Q: The target is pyridoxamine 5'-phosphate oxidase from Clavibacter: MTREGSTEYLTPEQCLALLRQRSVGRMAFVADGRIELFPVDYAVVAGAIRIHNSGGTKQAAFDRGQDVVFEVDEPGPIETWSVVVRGVARLVPDGAPAAPRLAPASTDLGRSHRVEIARVVMTGRLFGAPQHPVPVAPVHPVA

The starting antibody Fv, numbered sequentially along its heavy (HC) and light (LC) chains, is: VH: QVQLVQSGAEVKKPGASVKVSCKAFGYTFTDADIHWVRQAPGQGLEWVGWINPEDGKTNYAQKFQGRVTMTRDTSISTAYMELSRLRSDDTAVYYCARVDELDPENEIWGQGTMVTVSS VL: DIQMTQSPSSVSASVGDRVTIACRASESIKPFLNWYQQRPGKAPQLLIYAADNLASGVPSRFSGSGSGTDFTLTINSLQPEDFATYYCQQFFSGSRTFGGGTKLEIK

Predicted structure:
């Protein structure tokens, strides 16, 4: 773990540990010249990040592998963490094992569509919170 | 199949140095860090440091800074730990361990090397 | 360095018992704590990764919990092979500090 100002940088091992604590993240990629961003359910399985996306409308983007950025964060009373994962998302065969604690974030047709992010490069940050004064609306005195 | 094999036991006098080797089998040596941990007889585990075999970067426990040097030879898939200015309280079993930051649930440990420091 | 304090230092128990082992960090280490099992004469083996994730092949009678400074390892329904020494280890800082160990002995 390295420090730069009020920010500490996390190791890949620490990034995976934090990712296991959450189940919803954000995945972004370029499709048809546009940046797309979706909330997704995920789990860490055998060191890979498996996306449980019930939508299916974007599955063609993942058939041959798709460059993605995936992000999860958690604000906290003392510290906030953020993990950004860059890698290649691909469809995973429907019979592959999934973590028992996965729950879909979407309300799609109940079908399970699995995408796995491979060849990952992770950047994790930990910063102090509350590190900045929070603006407080003026309180008018009551007479 | 994945295995770490360490060099044999050593007996040293105070003030000498010792170099323990750790040879990797069954995986790509540069894919995971090698950690070194020691255990004095009847005592607990003590982390000594790690080496990244890909680039040779190291991180040592403060207690060993200035006395320990970790190196590797990627051509023979072997990591080394050298401890200098030995004292009797350096008597311990020294373990190497493969720790993969992208697969942390699957650690592999060597069999240990007994280093005895006595006059 | 971050100090890790294990308690108790030893415990006597019978097969079938439930045992809880505690580990306290001198400062918050978030969930960055591992548990190791070491049987007599053997190298340590990873038991639990990141507070509560069982390592590959570890029986479900083992569980871990905690975050911040206080962590526990629980063994339900002890088996003969569980009599060993257990160590916690933090991986929050650059130095990976172990606790002093807890020896689990047959009563």
């Amino acid at each position: 773990m390295t420090r730069e100002g009020s920010t500490e940088y996390l190791t890949p091992e620490q990034c995976l540990a934090l990712l296991r604590q959450r189940s919803v993240g954000r995945m972004a990629f370029v499709a048809d010249g546009r940046i797309e961003l979706f909330p997704v359910d995920y789990a860490v399985v055998a060191g890979a990040i498996r996306i449980h996306n019930s939508g299916g409308t974007k599955q063609a983007a993942f058939d041959r592998g798709q460059d993605v950025v995936f992000e999860v964060d958690e604000p906290g009373p003392i510290e906030t963490w953020s993990v950004v994962v860059r890698g290649v998302a691909r469809l995973v065969p429907d019979g592959a094992p999934a973590a028992p604690r996965l729950a879909p974030a979407s309300t799609d047709l109940g079908r399970s569509h699995r995408v796995e992010i491979a060849r990952v490069v992770m950047t994790g940050r930990l910063f102090g919170a509350p590190q900045h004064p929070v603006p407080v609306a003026p309180v008018h005195p009551v007479a | 199949q994945v295995q770490l094999v360490q060099s044999g036991a050593e007996v040293k006098k105070p003030g000498a140095s010792v170099k323990v080797s750790c040879k990797a089998f069954g995986y790509t040596f540069t894919d995971a860090d090698i950690h070194w941990v020691r255990q004095a007889p009847g005592q607990g585990l003590e982390w000594v440091g790690w080496i990244n075999p890909e680039d040779g970067k190291t991180n040592y426990a403060q207690k060993f800074q200035g006395r320990v040097t970790m190196t590797r030879d990627t051509s023979i898939s072997t990591a080394y730990m050298e401890l200098s200015r030995l004292r009797s309280d350096d008597t311990a079993v020294y373990y190497c361990a493969r720790v993969d930051e992208l697969d942390p649930e699957n650690e592999i440990w060597g069999q240990g090397t007994m280093v005895t420091v006595s006059s | 360095d971050i100090q890790m304090t294990q308690s108790p230092s030893s415990v006597s128990a019978s097969v079938g018992d439930r045992v809880t082992i505690a580990c306290r960090a001198s400062e918050s280490i978030k969930p960055f704590l591992n548990w190791y099992q070491q049987r007599p004469g053997k190298a340590p083996q990873l038991l639990i990764y990141a507070a509560d994730n069982l390592a590959s092949g570890v029986p479900s009678r083992f569980s871990g919990s905690g975050s911040g400074t206080d962590f526990t390892l629980t063994i339900n329904s002890l088996q003969p092979e569980d009599f060993a020494t257990y160590y916690c280890q933090q991986f929050f800082s650059g130095s990976r500090t172990f606790g002093g160990g807890t020896k689990l002995e047959i009563k």

A: All structures and binding effects described here are computed predictions, not measurements.

Q: Is HC E105R + LC F32H predicted to make this antibody a weaker binder?

A: Yes, far weaker, so the starting design remains the current lead. HC E105 in CDR-H3 forms a salt bridge with target R20, and LC F32 in CDR-L1 rests against target L10, Q14, A17 and L18. Charge reversal and a smaller, more polar ring could both hurt, but the mutant cannot be placed reliably on the target, so its contacts are unknown.

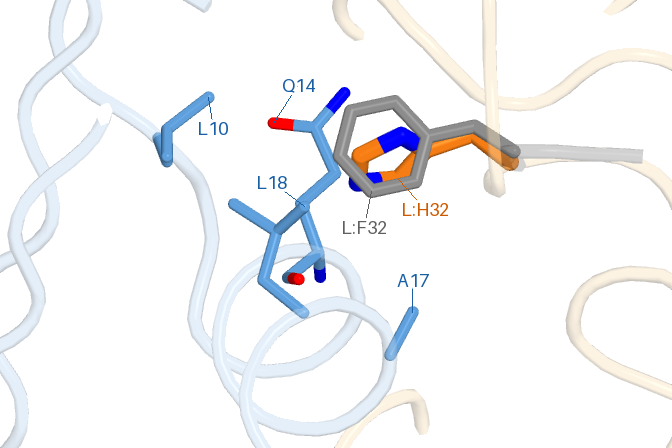
LC F32H laid onto the earlier pose near target L10, Q14, A17 and L18, with the old side chain gray, the new one orange and target residues blue. These views use one predicted model apiece and draw its polar contacts as dashes; the text counts only contacts that most of the models share.

Q: Gain, loss or no change in predicted binding from HC L102G + HC D103S?

A: A loss. These CDR-H3 residues only graze the target, and glycine gives up faint contacts with target P12, V120 and M122. HC E101 and LC Y49 lose their hydrogen bonds to the backbone of target E13, though LC Y49 gains one to target R20. Glycine may loosen the loop, but the two swaps cannot be separated.

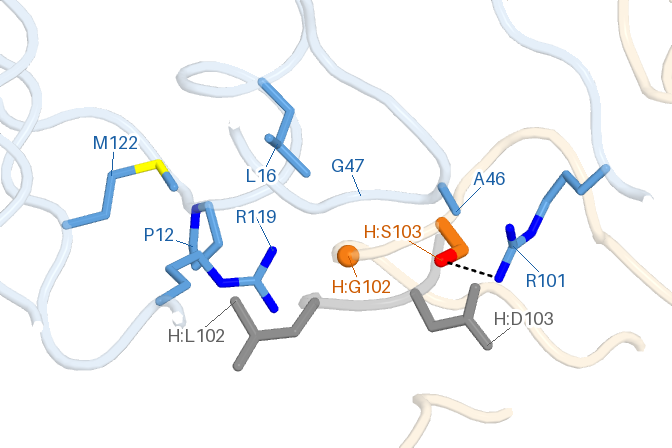
HC L102G + HC D103S near target P12, L16, A46, G47 and M122.

Q: Does LC K30L raise, lower or preserve modelled binding?

A: It raises it, and this mutant becomes the current lead. The CDR-L1 lysine forms a salt bridge with target E79 and touches target L126, whereas leucine lies against both. The bridge goes, as do two contacts of LC Y49, so perhaps a nonpolar side chain is simply less costly to bury here.

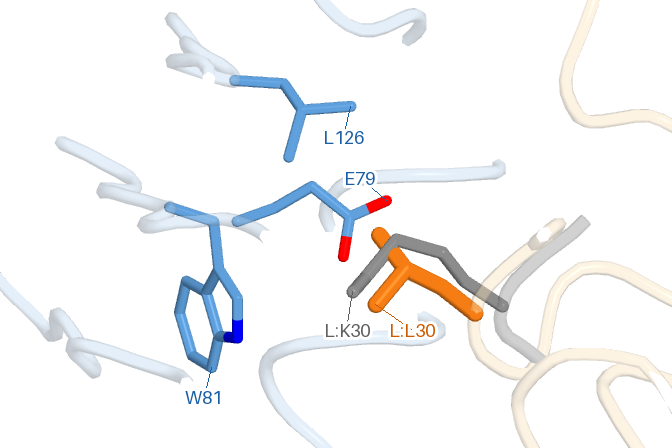
LC K30L beside target E79, W81 and L126.

Q: What happens to predicted affinity when HC D103H + LC G94S is introduced?

A: It rises, and both swaps join the current lead. Neither old residue holds a steady contact. Now HC H103 leans on target A46, while the backbone of LC S94 in CDR-L3 hydrogen-bonds to that of target M1. Either new foothold could account for the gain.

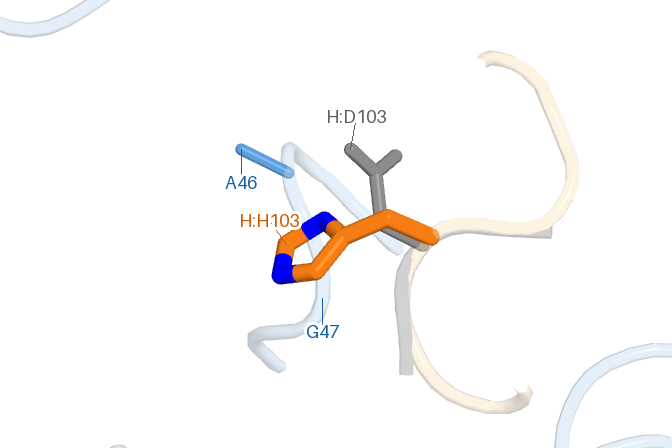
HC D103H beside target A46 and G47.

Q: Is HC E105L expected to weaken binding?

A: No, predicted binding is about the same, and the glutamate stays. In the current lead, HC E105 only brushes target R20, and leucine does likewise, so there seems to be little to lose.

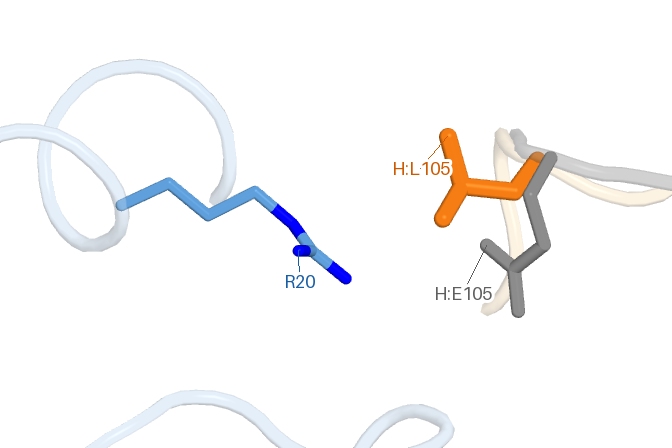
HC E105L beside target R20.

Q: Is a gain, a loss or no change computed for LC F32L + LC S93G?

A: A large loss. Leucine at LC 32 still reaches target Q14 and L18 but misses L10 and A17, and glycine at LC 93 drops a faint contact with target M1. New contacts from LC L30 to target L18 and from LC A50 to target Q21 do not compensate. The missing ring is a plausible cause, though a more flexible CDR-L3 may contribute.

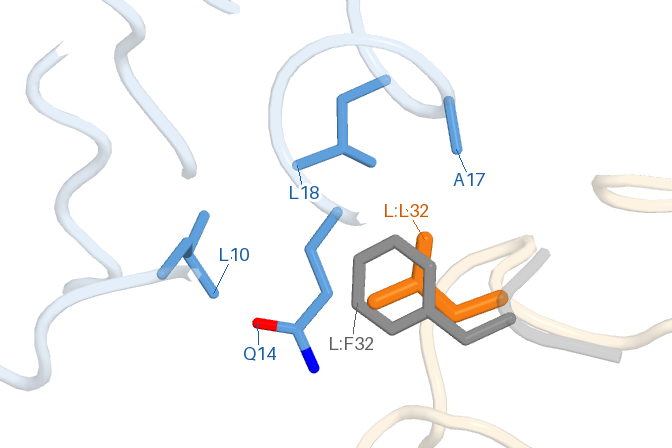
LC F32L with target L10, Q14, A17 and L18.

Q: Is LC P31E + LC F32H predicted to raise, lower or preserve binding?

A: To lower it. In the current lead, LC P31 sits against target L18 and Q21, beside LC F32 on the same target helix. The mutant adopts a different pose, with LC E31 against target R119, and LC H32 touching target P12 and V121 and hydrogen-bonding to the backbone of target M122. The original nonpolar pair probably helps seat CDR-L1 on the helix.

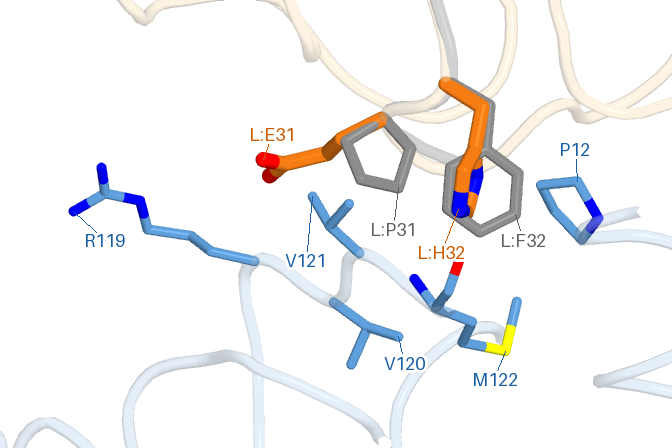
LC P31E + LC F32H, with the old binder laid onto the new pose, near target P12, R119, V121 and M122.

Q: How does modelled affinity respond to LC F92R?

A: It rises, making this mutant the current lead. The CDR-L3 phenylalanine touches target M1 and L126 and shares a backbone hydrogen bond with M1. Arginine trades these for salt bridges to target E8 and E79, keeping the backbone hydrogen bond to target Q14. A long, positive side chain appears to suit this acidic pair better than a ring does.

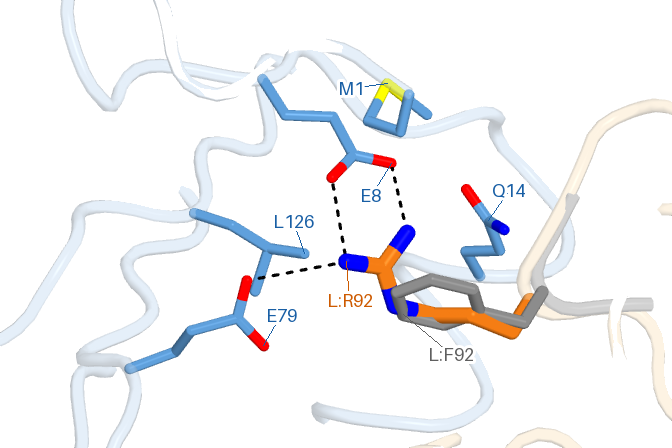
LC F92R among target M1, E8, Q14, E79 and L126.

Q: Does HC E101L + LC L30W make a weaker binder in the predictions?

A: Yes, much weaker. HC E101 in CDR-H3 lies against target P12 and E13 and hydrogen-bonds to the E13 backbone, while leucine keeps only the P12 contact. Tryptophan at LC 30 meets target Q21 instead of L126. Contacts gained elsewhere, with target G47 and R20, fall short of compensating. The lost hydrogen bond, the bulky ring or both may be responsible.

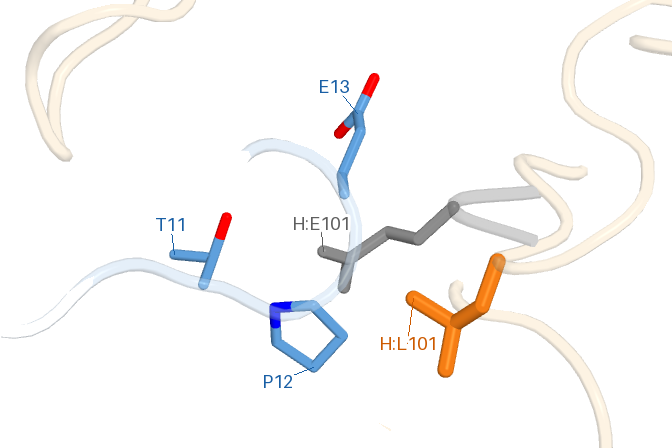
HC E101L beside target T11, P12 and E13.

Q: Gain, loss or no change from LC F32T?

A: A predicted loss. Threonine retains target Q14 but lets go of L10, A17 and L18, although LC L30 picks up the last of these. This lone swap shows that LC 32 matters in itself, probably because a short, polar side chain cannot cover such a broad, mostly nonpolar patch.

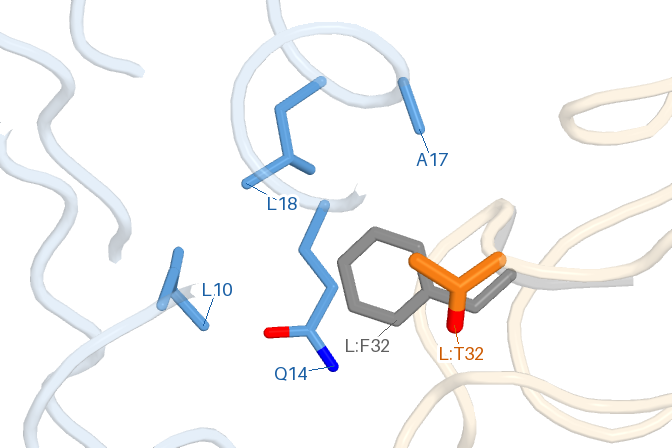
LC F32T with target L10, Q14, A17 and L18.

Q: Would HC E101Q raise, lower or preserve computed binding?

A: It roughly preserves it, and the current lead stands. Glutamine keeps the contacts with target P12 and E13, including the hydrogen bond to the backbone. It also removes a negative charge close to target E13, without evident benefit. Shape and hydrogen bonding seem to count for more than charge here.

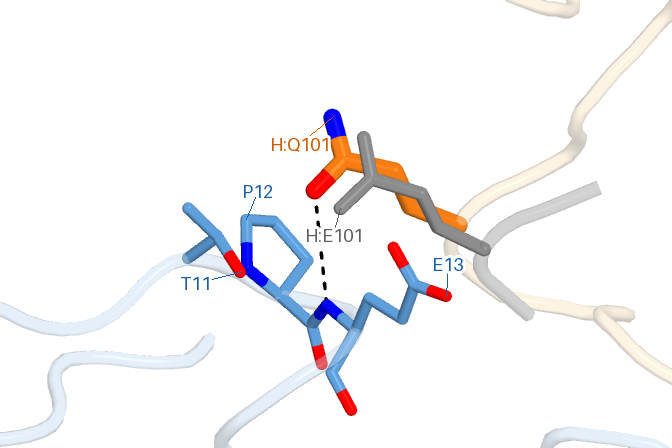
HC E101Q beside target T11, P12 and E13.

Q: What happens to affinity with LC P31Y?

A: Predicted affinity holds about steady, so proline stays. Tyrosine keeps the contact with target Q21 and loses the one with target L18, while LC D52 gains a hydrogen bond to Q21. These changes may offset each other.

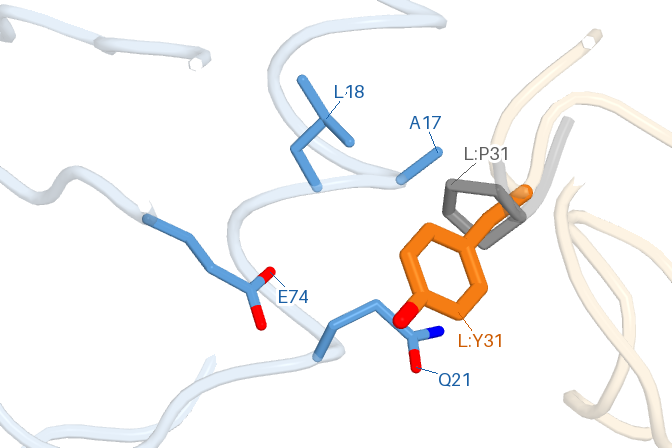
LC P31Y near target A17, L18, Q21 and E74.

Q: Does HC L102I weaken modelled binding?

A: No, it is essentially unchanged, and the swap is not kept. Leucine rests on target L16, and isoleucine touches both that residue and target G47. The two are alike in size and hydrophobicity, which may be why they serve about equally.

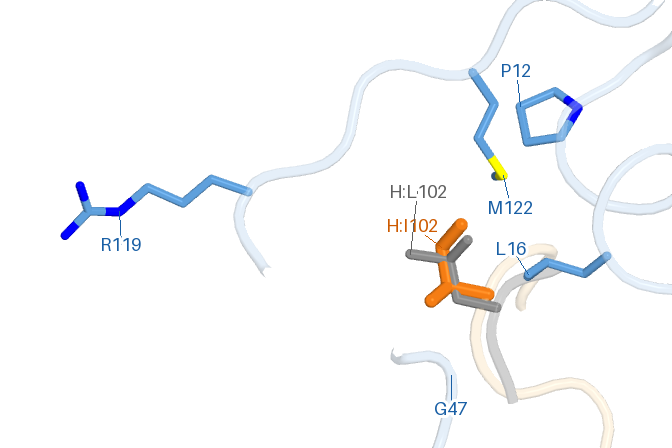
HC L102I near target P12, L16, G47 and M122.

Q: Do the predictions show a gain, a loss or no change from HC H103L + LC F32L?

A: A loss. In the current lead, HC H103 both touches target A46 and hydrogen-bonds to its backbone, a bond leucine's side chain cannot make. LC L32 again misses target L10 and A17, and HC E101 loses its hydrogen bond to target E13. New LC contacts with target L18, Q21 and E79 do not make up the difference, and either swap could be at fault.

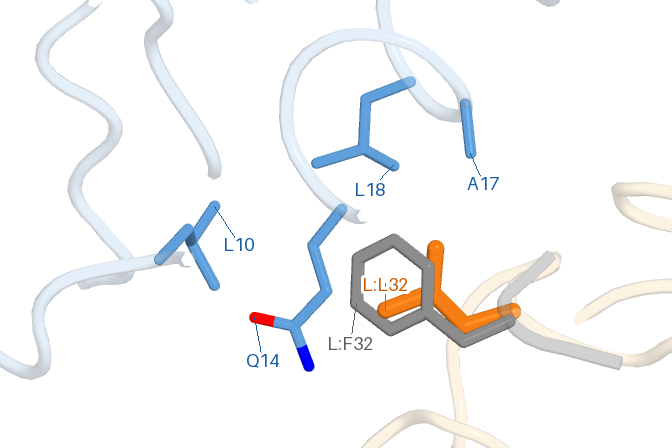
LC F32L against target L10, Q14, A17 and L18.

Q: Is binding expected to be raised, lowered or preserved by HC L102Y?

A: More or less preserved, so leucine remains. Tyrosine extends the contact from target L16 to P12 and M122, and HC E101 gains a hydrogen bond to target T11. The contacts do not explain why this brings no benefit.

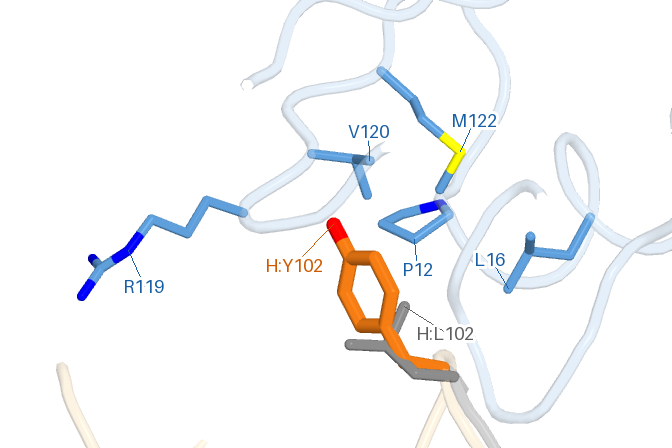
HC L102Y near target P12, L16, V120 and M122.

Q: What becomes of predicted affinity when LC F32Y is introduced?

A: It falls, and phenylalanine stays. Tyrosine still covers target Q14, A17 and L18 but loses target L10. Its added hydroxyl may be awkward to accommodate on this largely nonpolar surface, nudging the ring aside.

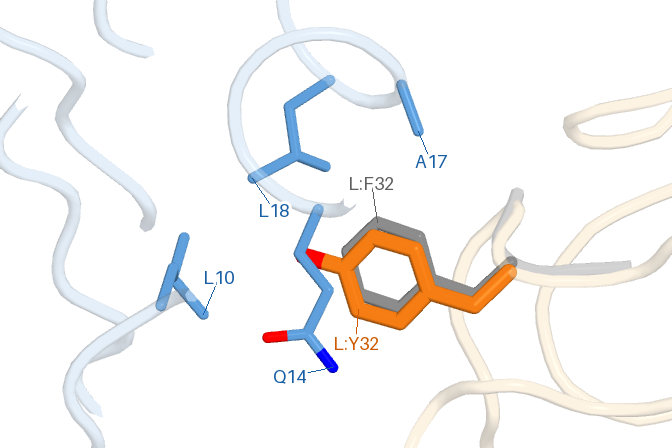
LC F32Y with target L10, Q14, A17 and L18.

Q: Which design comes out best overall?

A: The one carrying HC D103H + LC K30L + LC F92R + LC G94S. It is predicted to bind far better than the start, with a confidently modelled interface. Its sequence is: VH: QVQLVQSGAEVKKPGASVKVSCKAFGYTFTDADIHWVRQAPGQGLEWVGWINPEDGKTNYAQKFQGRVTMTRDTSISTAYMELSRLRSDDTAVYYCARVDELHPENEIWGQGTMVTVSS VL: DIQMTQSPSSVSASVGDRVTIACRASESILPFLNWYQQRPGKAPQLLIYAADNLASGVPSRFSGSGSGTDFTLTINSLQPEDFATYYCQQFRSSSRTFGGGTKLEIK

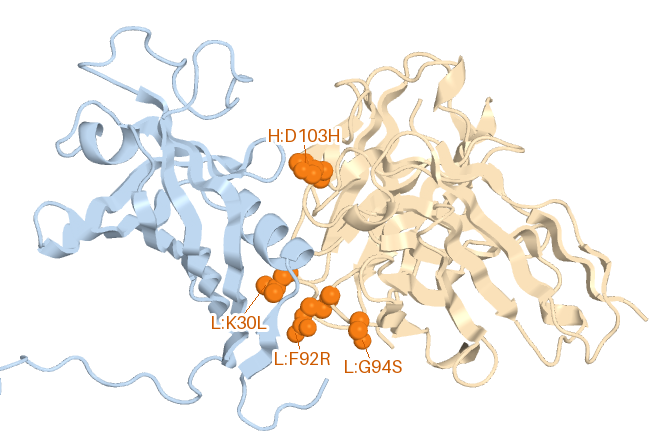
The whole final complex, with the target pale blue, the binder pale orange and side chains that differ from the start as orange spheres.

Q: What does this target want from a binder?

A: The predictions favor nonpolar cover on the target helix around Q14, A17 and L18, with positive charges meeting the acidic residues nearby. Phenylalanine at LC 32 is the clearest preference, since every mutant replacing it fares worse, even with tyrosine. Leucine is favored over lysine at LC 30, beside target L126, and arginine over phenylalanine at LC 92, where it reaches target E8 and E79. LC Y49, A50 and F91 also rest on the helix, and LC R96 forms a salt bridge with target E13, though no swap tests these.

In CDR-H3, the predictions accept glutamate or glutamine at HC 101, both of which hydrogen-bond to the backbone of target E13. Histidine at HC 103 and serine at LC 94 are favored as a pair. There is latitude at HC 102 for leucine, isoleucine or tyrosine, at HC 105 for leucine, and at LC 31 for tyrosine.

The predictions argue against a smaller or more polar residue at LC 32. Glycine at HC 102 or LC 93, leucine at HC 101 or 103, arginine at HC 105, tryptophan at LC 30 and glutamate at LC 31 also call for caution, though each appears only alongside another swap.